The target is the bacterial HTH-type transcriptional repressor KstR2.

Target sequence: MTPKKRQTRERICQCAWELFIEQGFEATSTRDIAKAAGIANGTLFSHFSNKEELLKALMLELIAGVISEAQSSDDFEQPKLKMQHYARHLYGFYLQHVEFSKTLLQGLIWQGAFFDEQIRQFKELLFTCAPQYDAVRATIMMDCYFMTLVEGLNVPNPDADTLVKRLSAKLALL

Starting minibinder sequence: NRKALALLRVYTDSYRRVARSIERQIEESEGSDPKRTAKLRRWLASLRAGFVARARTIRELLRRNQ

All structures described here, and all gains, losses and neutral effects, are computational estimates rather than measurements.

Trial 1. Is the binder mutation L61K affinity-enhancing, affinity-reducing or neutral?

Result: Predicted to be neutral, so the start remains the parent sequence, which changes only when a variant improves on it. On binder helix 2, L61 rests against target V136 and I140, whereas lysine only grazes V136. Contacts also shift elsewhere, including a new hydrogen bond from binder S14 to target K170, and may offset the loss.

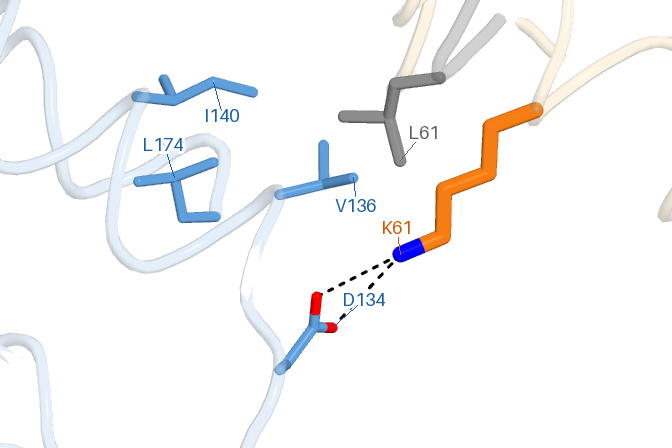
L61K, with the old side chain in gray, the new one in orange, and target D134, V136, I140 and L174 in blue. Each close-up shows one of several predicted models, with close polar atoms joined by dashes; the description keeps to bonds found in a majority of the models.

Trial 2. How does A6I change binding to the target?

Result: It leaves predicted binding about as it is. On helix 1, isoleucine turns alanine's glancing contact with target L173 into nonpolar packing, apparently too small an addition to matter.

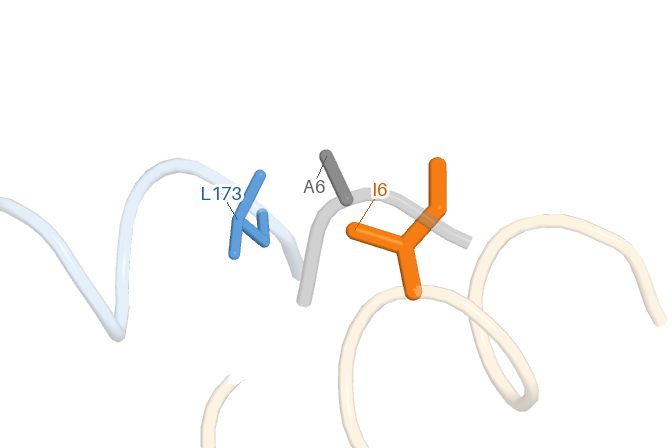
A6I beside target L173.

Trial 3. If we swap in R17D, does the binder hold on any differently?

Result: Not really, according to the prediction. R17 on helix 1 forms a salt bridge with target E151, while aspartate finds no lasting partner. That bridge seems dispensable here.

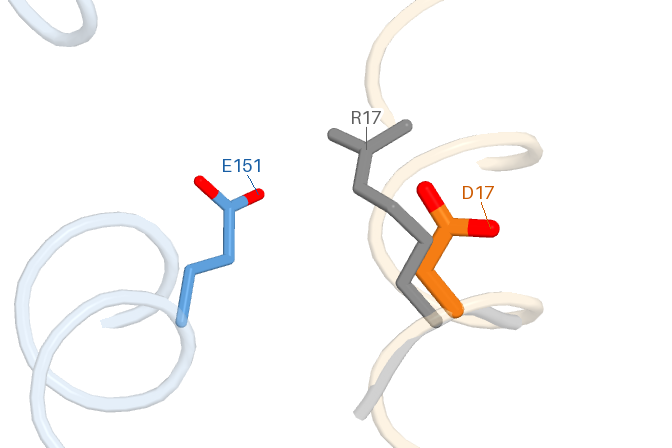
R17D beside target E151.

Trial 4. Does S14K enhance affinity, reduce it or make no difference?

Result: It reduces predicted affinity. S14 on helix 1 sits against target M147 and E151, hydrogen-bonding to the latter. The lysine variant cannot be placed reliably on the target. One possible reason is that a long, positive side chain is unwelcome near target K170.

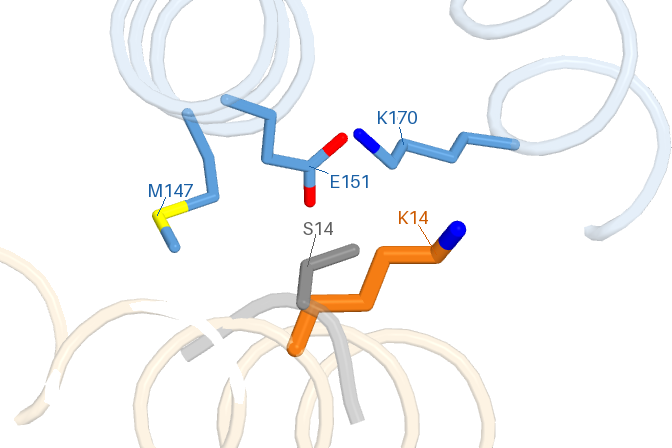
S14K with target M147, E151 and K170.

Trial 5. What does R48Q do to binding?

Result: Computed binding stays about the same. Neither arginine nor glutamine at this helix 2 position keeps in contact with the target, so there is probably little to gain or lose.

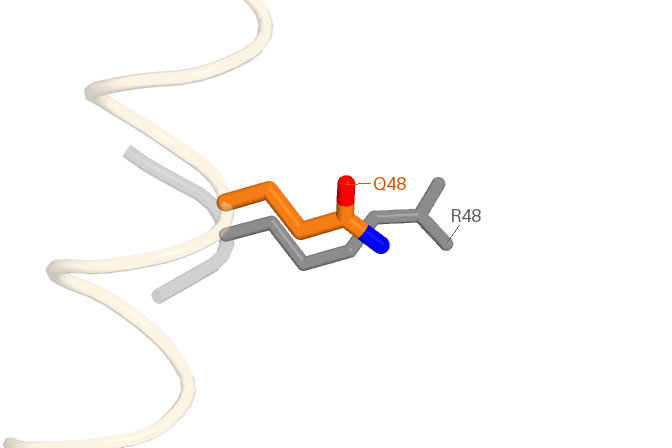
R48Q, with no target residue near enough to be drawn.

Trial 6. With A6V+Q25H, does the binder's hold change?

Result: Yes, it is predicted to lose hold. In the parent sequence, A6 brushes target L173, and Q25, further along helix 1, hydrogen-bonds to target N154. The variant has no dependable bound model. Histidine may fail to replace that hydrogen bond, but the two mutations' effects cannot be separated.

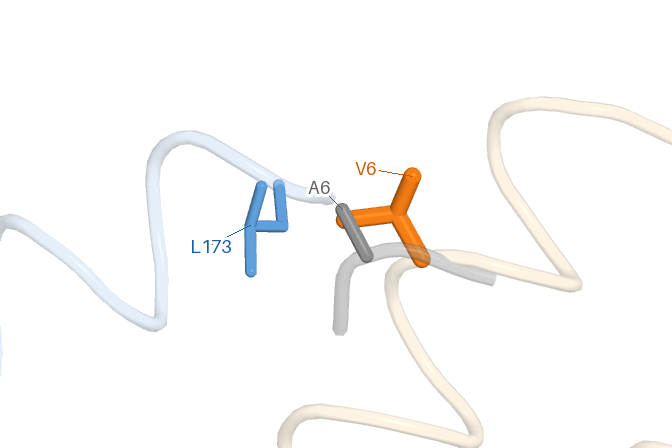
A6V beside target L173.

Trial 7. Would you class K3L+L7K as affinity-enhancing, affinity-reducing or neutral?

Result: Affinity-reducing in the prediction. K3 and L7 on helix 1 both lie against target L173, and the variant's placement is uncertain. Putting a charge into leucine's nonpolar contact is a plausible cause, though this pair does not isolate it.

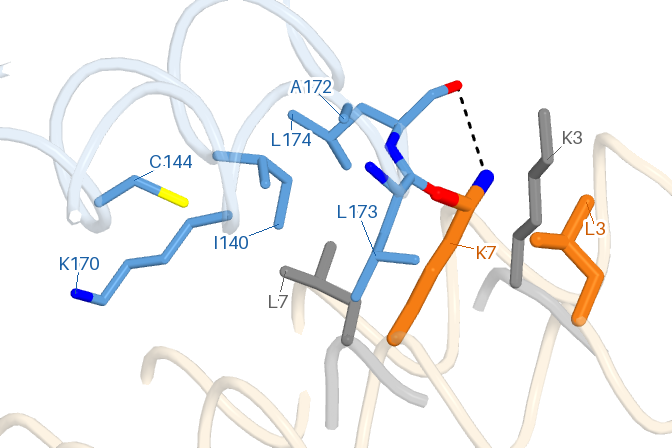
K3L+L7K with target I140, C144, K170 and L173 among the residues drawn.

Trial 8. How does S14E affect binding?

Result: It boosts predicted binding, and S14E enters the parent sequence. Glutamate keeps serine's contact with target M147 and trades the hydrogen bond to target E151 for packing and a salt bridge with target K170. That attraction seems to outweigh the like charge of E151, which would also fit lysine's poor showing here. Elsewhere, binder V18 gains contact with target M147, and binder W43 with target L105.

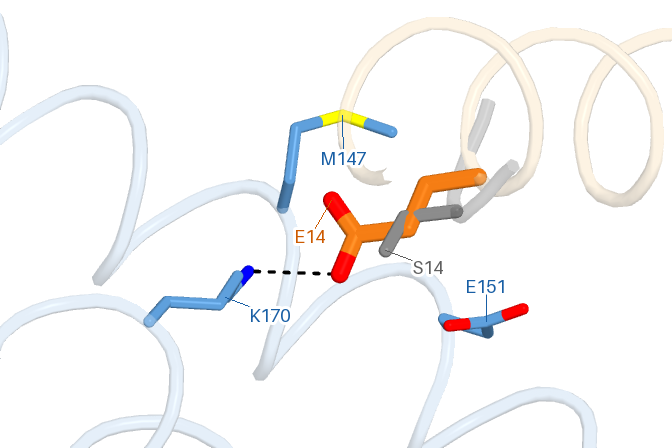
S14E with target M147, E151 and K170.

Trial 9. Does adding A6E alter the binder's grip?

Result: Not really; the modelled grip is much as before. A6 now lies against target L173, and glutamate does too. With isoleucine also tolerated, this position appears undemanding.

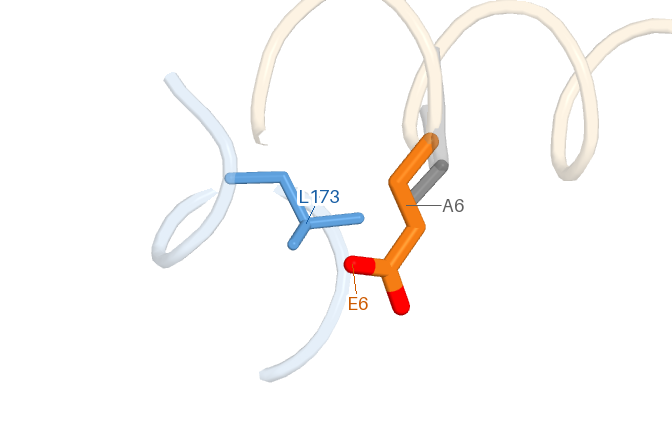
A6E beside target L173.

Trial 10. Does R17N+R64I raise affinity, lower it or leave it alone?

Result: It lowers predicted affinity. Two salt bridges disappear: R17 to target E151, and R64, near the end of helix 2, to target D134. Asparagine merely skims target E151 and isoleucine target V136, while binder W43 loses target L105. The neutral R17D trial points toward position 64 as the cause, although it used an earlier parent sequence.

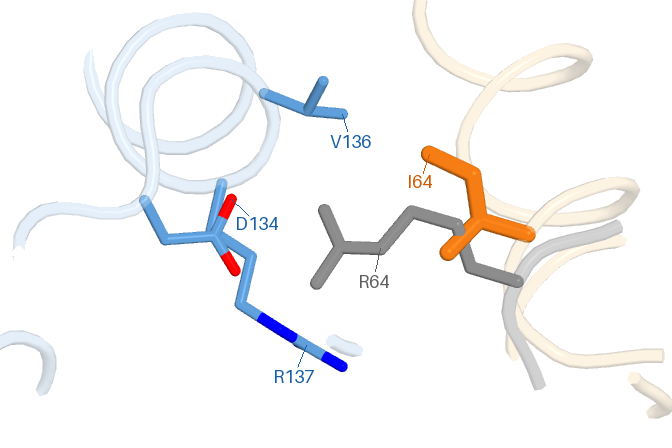
R64I with target D134, V136 and R137.

Trial 11. What happens to binding with R17E+S46E?

Result: Predicted binding erodes. On helix 2, E46 keeps serine's contact with target W110 and adds a hydrogen bond to target Q111, but E17 loses the bridge to target E151. Binder L47 gains contact with target W110, while W43 loses target L105. Repulsion from E151 or the cost of partly burying E46 could be responsible.

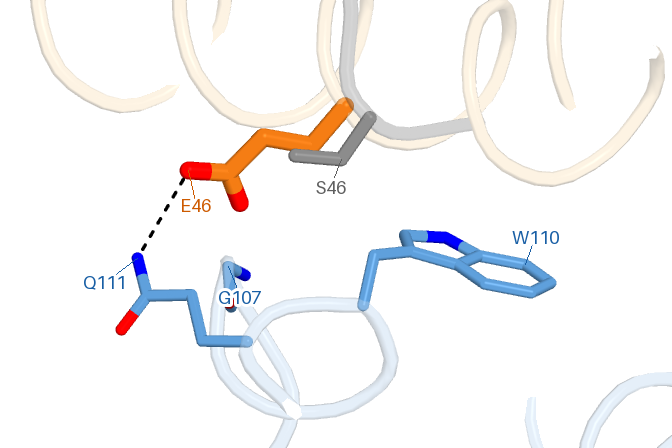
S46E with target G107, W110 and Q111.

Trial 12. If we swap in R64Y, does the binder hold on differently?

Result: Yes, its predicted hold weakens. Arginine pairs with target D134, whereas tyrosine makes no persistent contact. This single mutation suggests that the salt bridge is worth having despite the positive target R137 nearby.

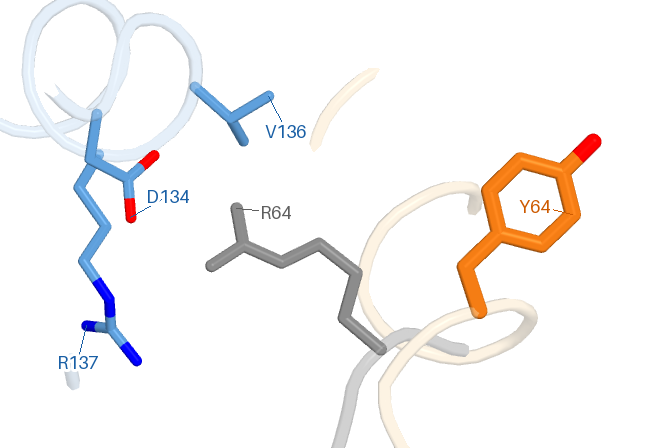
R64Y with target D134, V136 and R137.

Trial 13. Is Y11M+R17M affinity-enhancing, affinity-reducing or neutral?

Result: Computed to be neutral. Y11 on helix 1 lies against target D143 and C144 and hydrogen-bonds to the backbone of target I140. Methionine retains only the D143 contact, and M17 hardly reaches target E151. Unless the mutations offset each other, neither the aromatic ring nor the arginine seems essential.

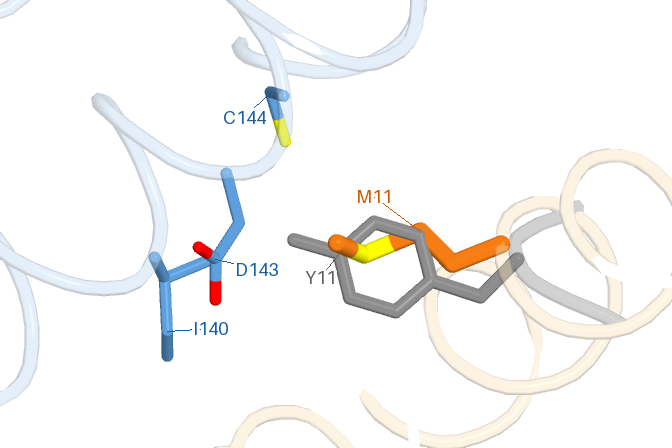
Y11M with target I140, D143 and C144.

Trial 14. How does K39R+R54S change binding?

Result: It boosts predicted binding greatly, and both helix 2 mutations join the parent sequence. Position 39 gives up a salt bridge with target E26 for a faint contact with target Q106. Position 54 loses contact with target M147 and a salt bridge with target D143, but serine still sits against D143 and hydrogen-bonds to it.

Elsewhere, binder Y11 gains target M147 as V18 loses it, W43 reaches target V150, and Q25 hydrogen-bonds to target N154. Losing two salt bridges hardly explains a gain. The small serine may let the helices settle better, but neither mutation is tested alone.

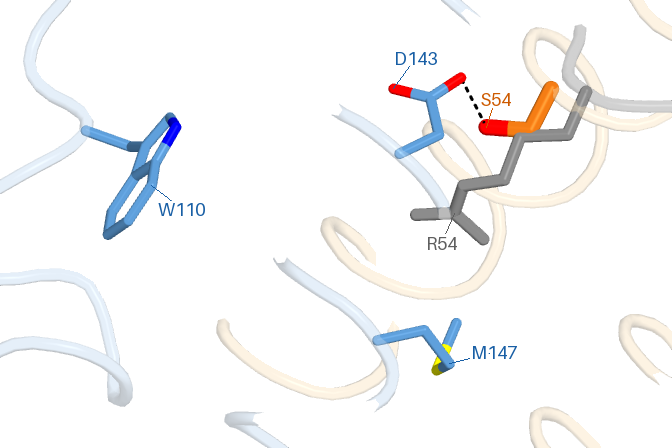
R54S with target W110, D143 and M147.

Trial 15. Does Y11Q make a difference to the binder's hold?

Result: Yes, it is predicted to hold on better, and Y11Q is carried forward. Tyrosine here contacts target D143 and M147. Glutamine fits against target C144 and M147 and hydrogen-bonds to target K170, so a slimmer, polar side chain may suit this partly nonpolar site. Binder L7, E14 and W43 gain contacts with target C144, E151 and W110, respectively, while Q25 loses its hydrogen bond.

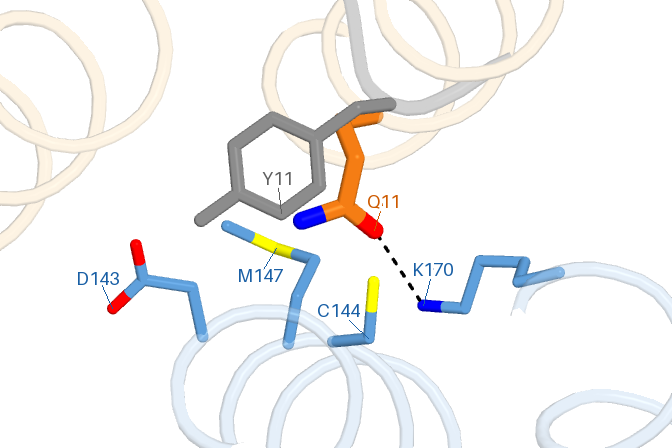
Y11Q with target D143, C144, M147 and K170.

Trial 16. Does R17Y enhance affinity, reduce it or neither?

Result: Neither, by the prediction. Tyrosine replaces the salt bridge with packing against target E151, N154 and V155 and a hydrogen bond to the N154 backbone. Binder Y15 also meets target M147. The added contacts bring no clear benefit.

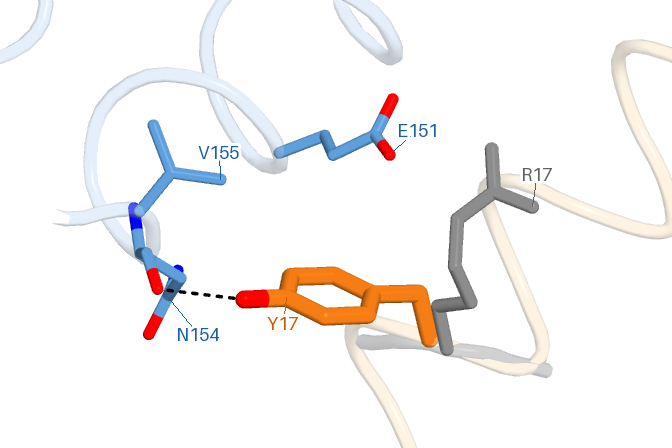
R17Y with target E151, N154 and V155.

Trial 17. What does L7Q do to binding?

Result: It erodes predicted binding severely. L7 nestles among target C144, K170 and L173, and with glutamine no trustworthy bound arrangement emerges. Together with K3L+L7K, this suggests that position 7 needs a hydrophobic side chain.

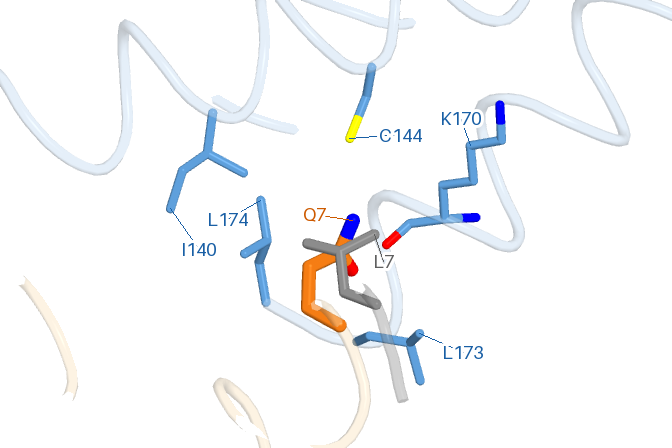
L7Q with target I140, C144, K170, L173 and L174.

Trial 18. If we swap in R39Q, does the grip change?

Result: Not really; the expected grip is about the same. Arginine only brushes target Q106, and glutamine is equally peripheral to target E26. A positive charge seems unnecessary here.

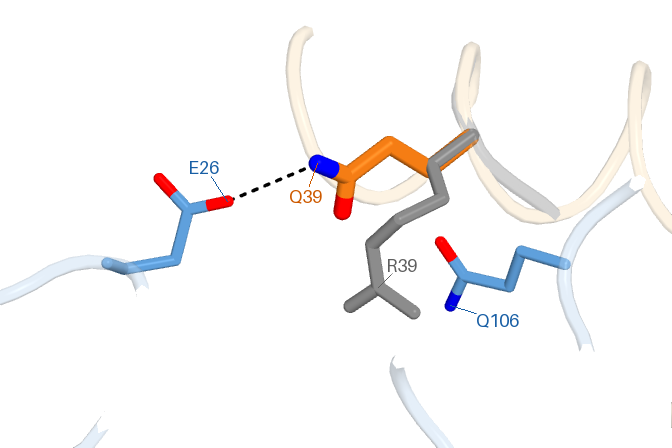
R39Q with target E26 and Q106.

Trial 19. Is R39L affinity-enhancing, affinity-reducing or neutral?

Result: Predicted to be neutral. Leucine replaces arginine's light touch on target Q106 with marginal contacts to target E26 and Q106. This tolerance hints, without proving it, that R54S matters more in the K39R+R54S pair.

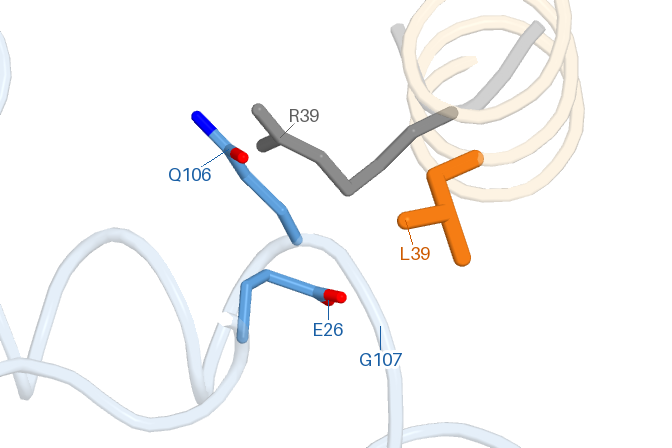
R39L with target E26, Q106 and G107.

The best design overall carries Y11Q+S14E+K39R+R54S and is predicted to bind far better than the start, with a confidently modelled interface.

Final sequence: NRKALALLRVQTDEYRRVARSIERQIEESEGSDPKRTARLRRWLASLRAGFVASARTIRELLRRNQ

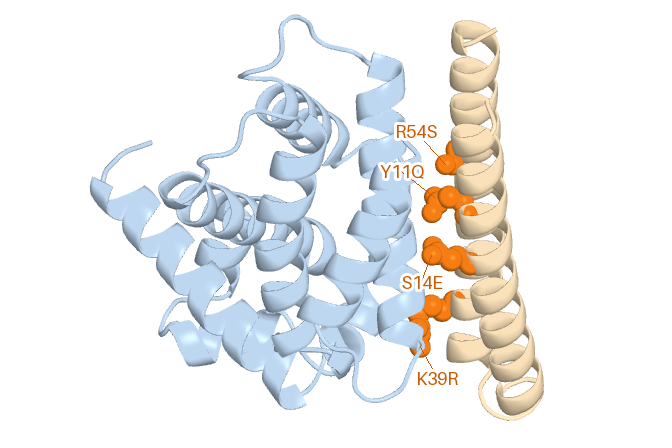
The final complex, with the target in pale blue, the binder in pale orange, and side chains that differ from the start as orange spheres.

On binder helix 1, the predictions favor a hydrophobic leucine at 7 against target C144, K170 and L173. They also favor two polar partners for target K170, both touching target M147: glutamine at 11 for a hydrogen bond and glutamate at 14 for a salt bridge.

On helix 2, they favor arginine at 64 opposite target D134 and probably a small hydrogen-bonding residue at 54 beside target D143. Binder W43 and L47 cover target W110, and T57 and I58 meet target I140, although no trial varies these four. Positions 6, 17, 39, 48 and 61 tolerate the single mutations tried.

The predictions argue against a polar or charged residue at 7, lysine at 14 and giving up the salt bridge at 64. They also disfavor A6V+Q25H and R17E+S46E, where the responsible mutation remains unresolved.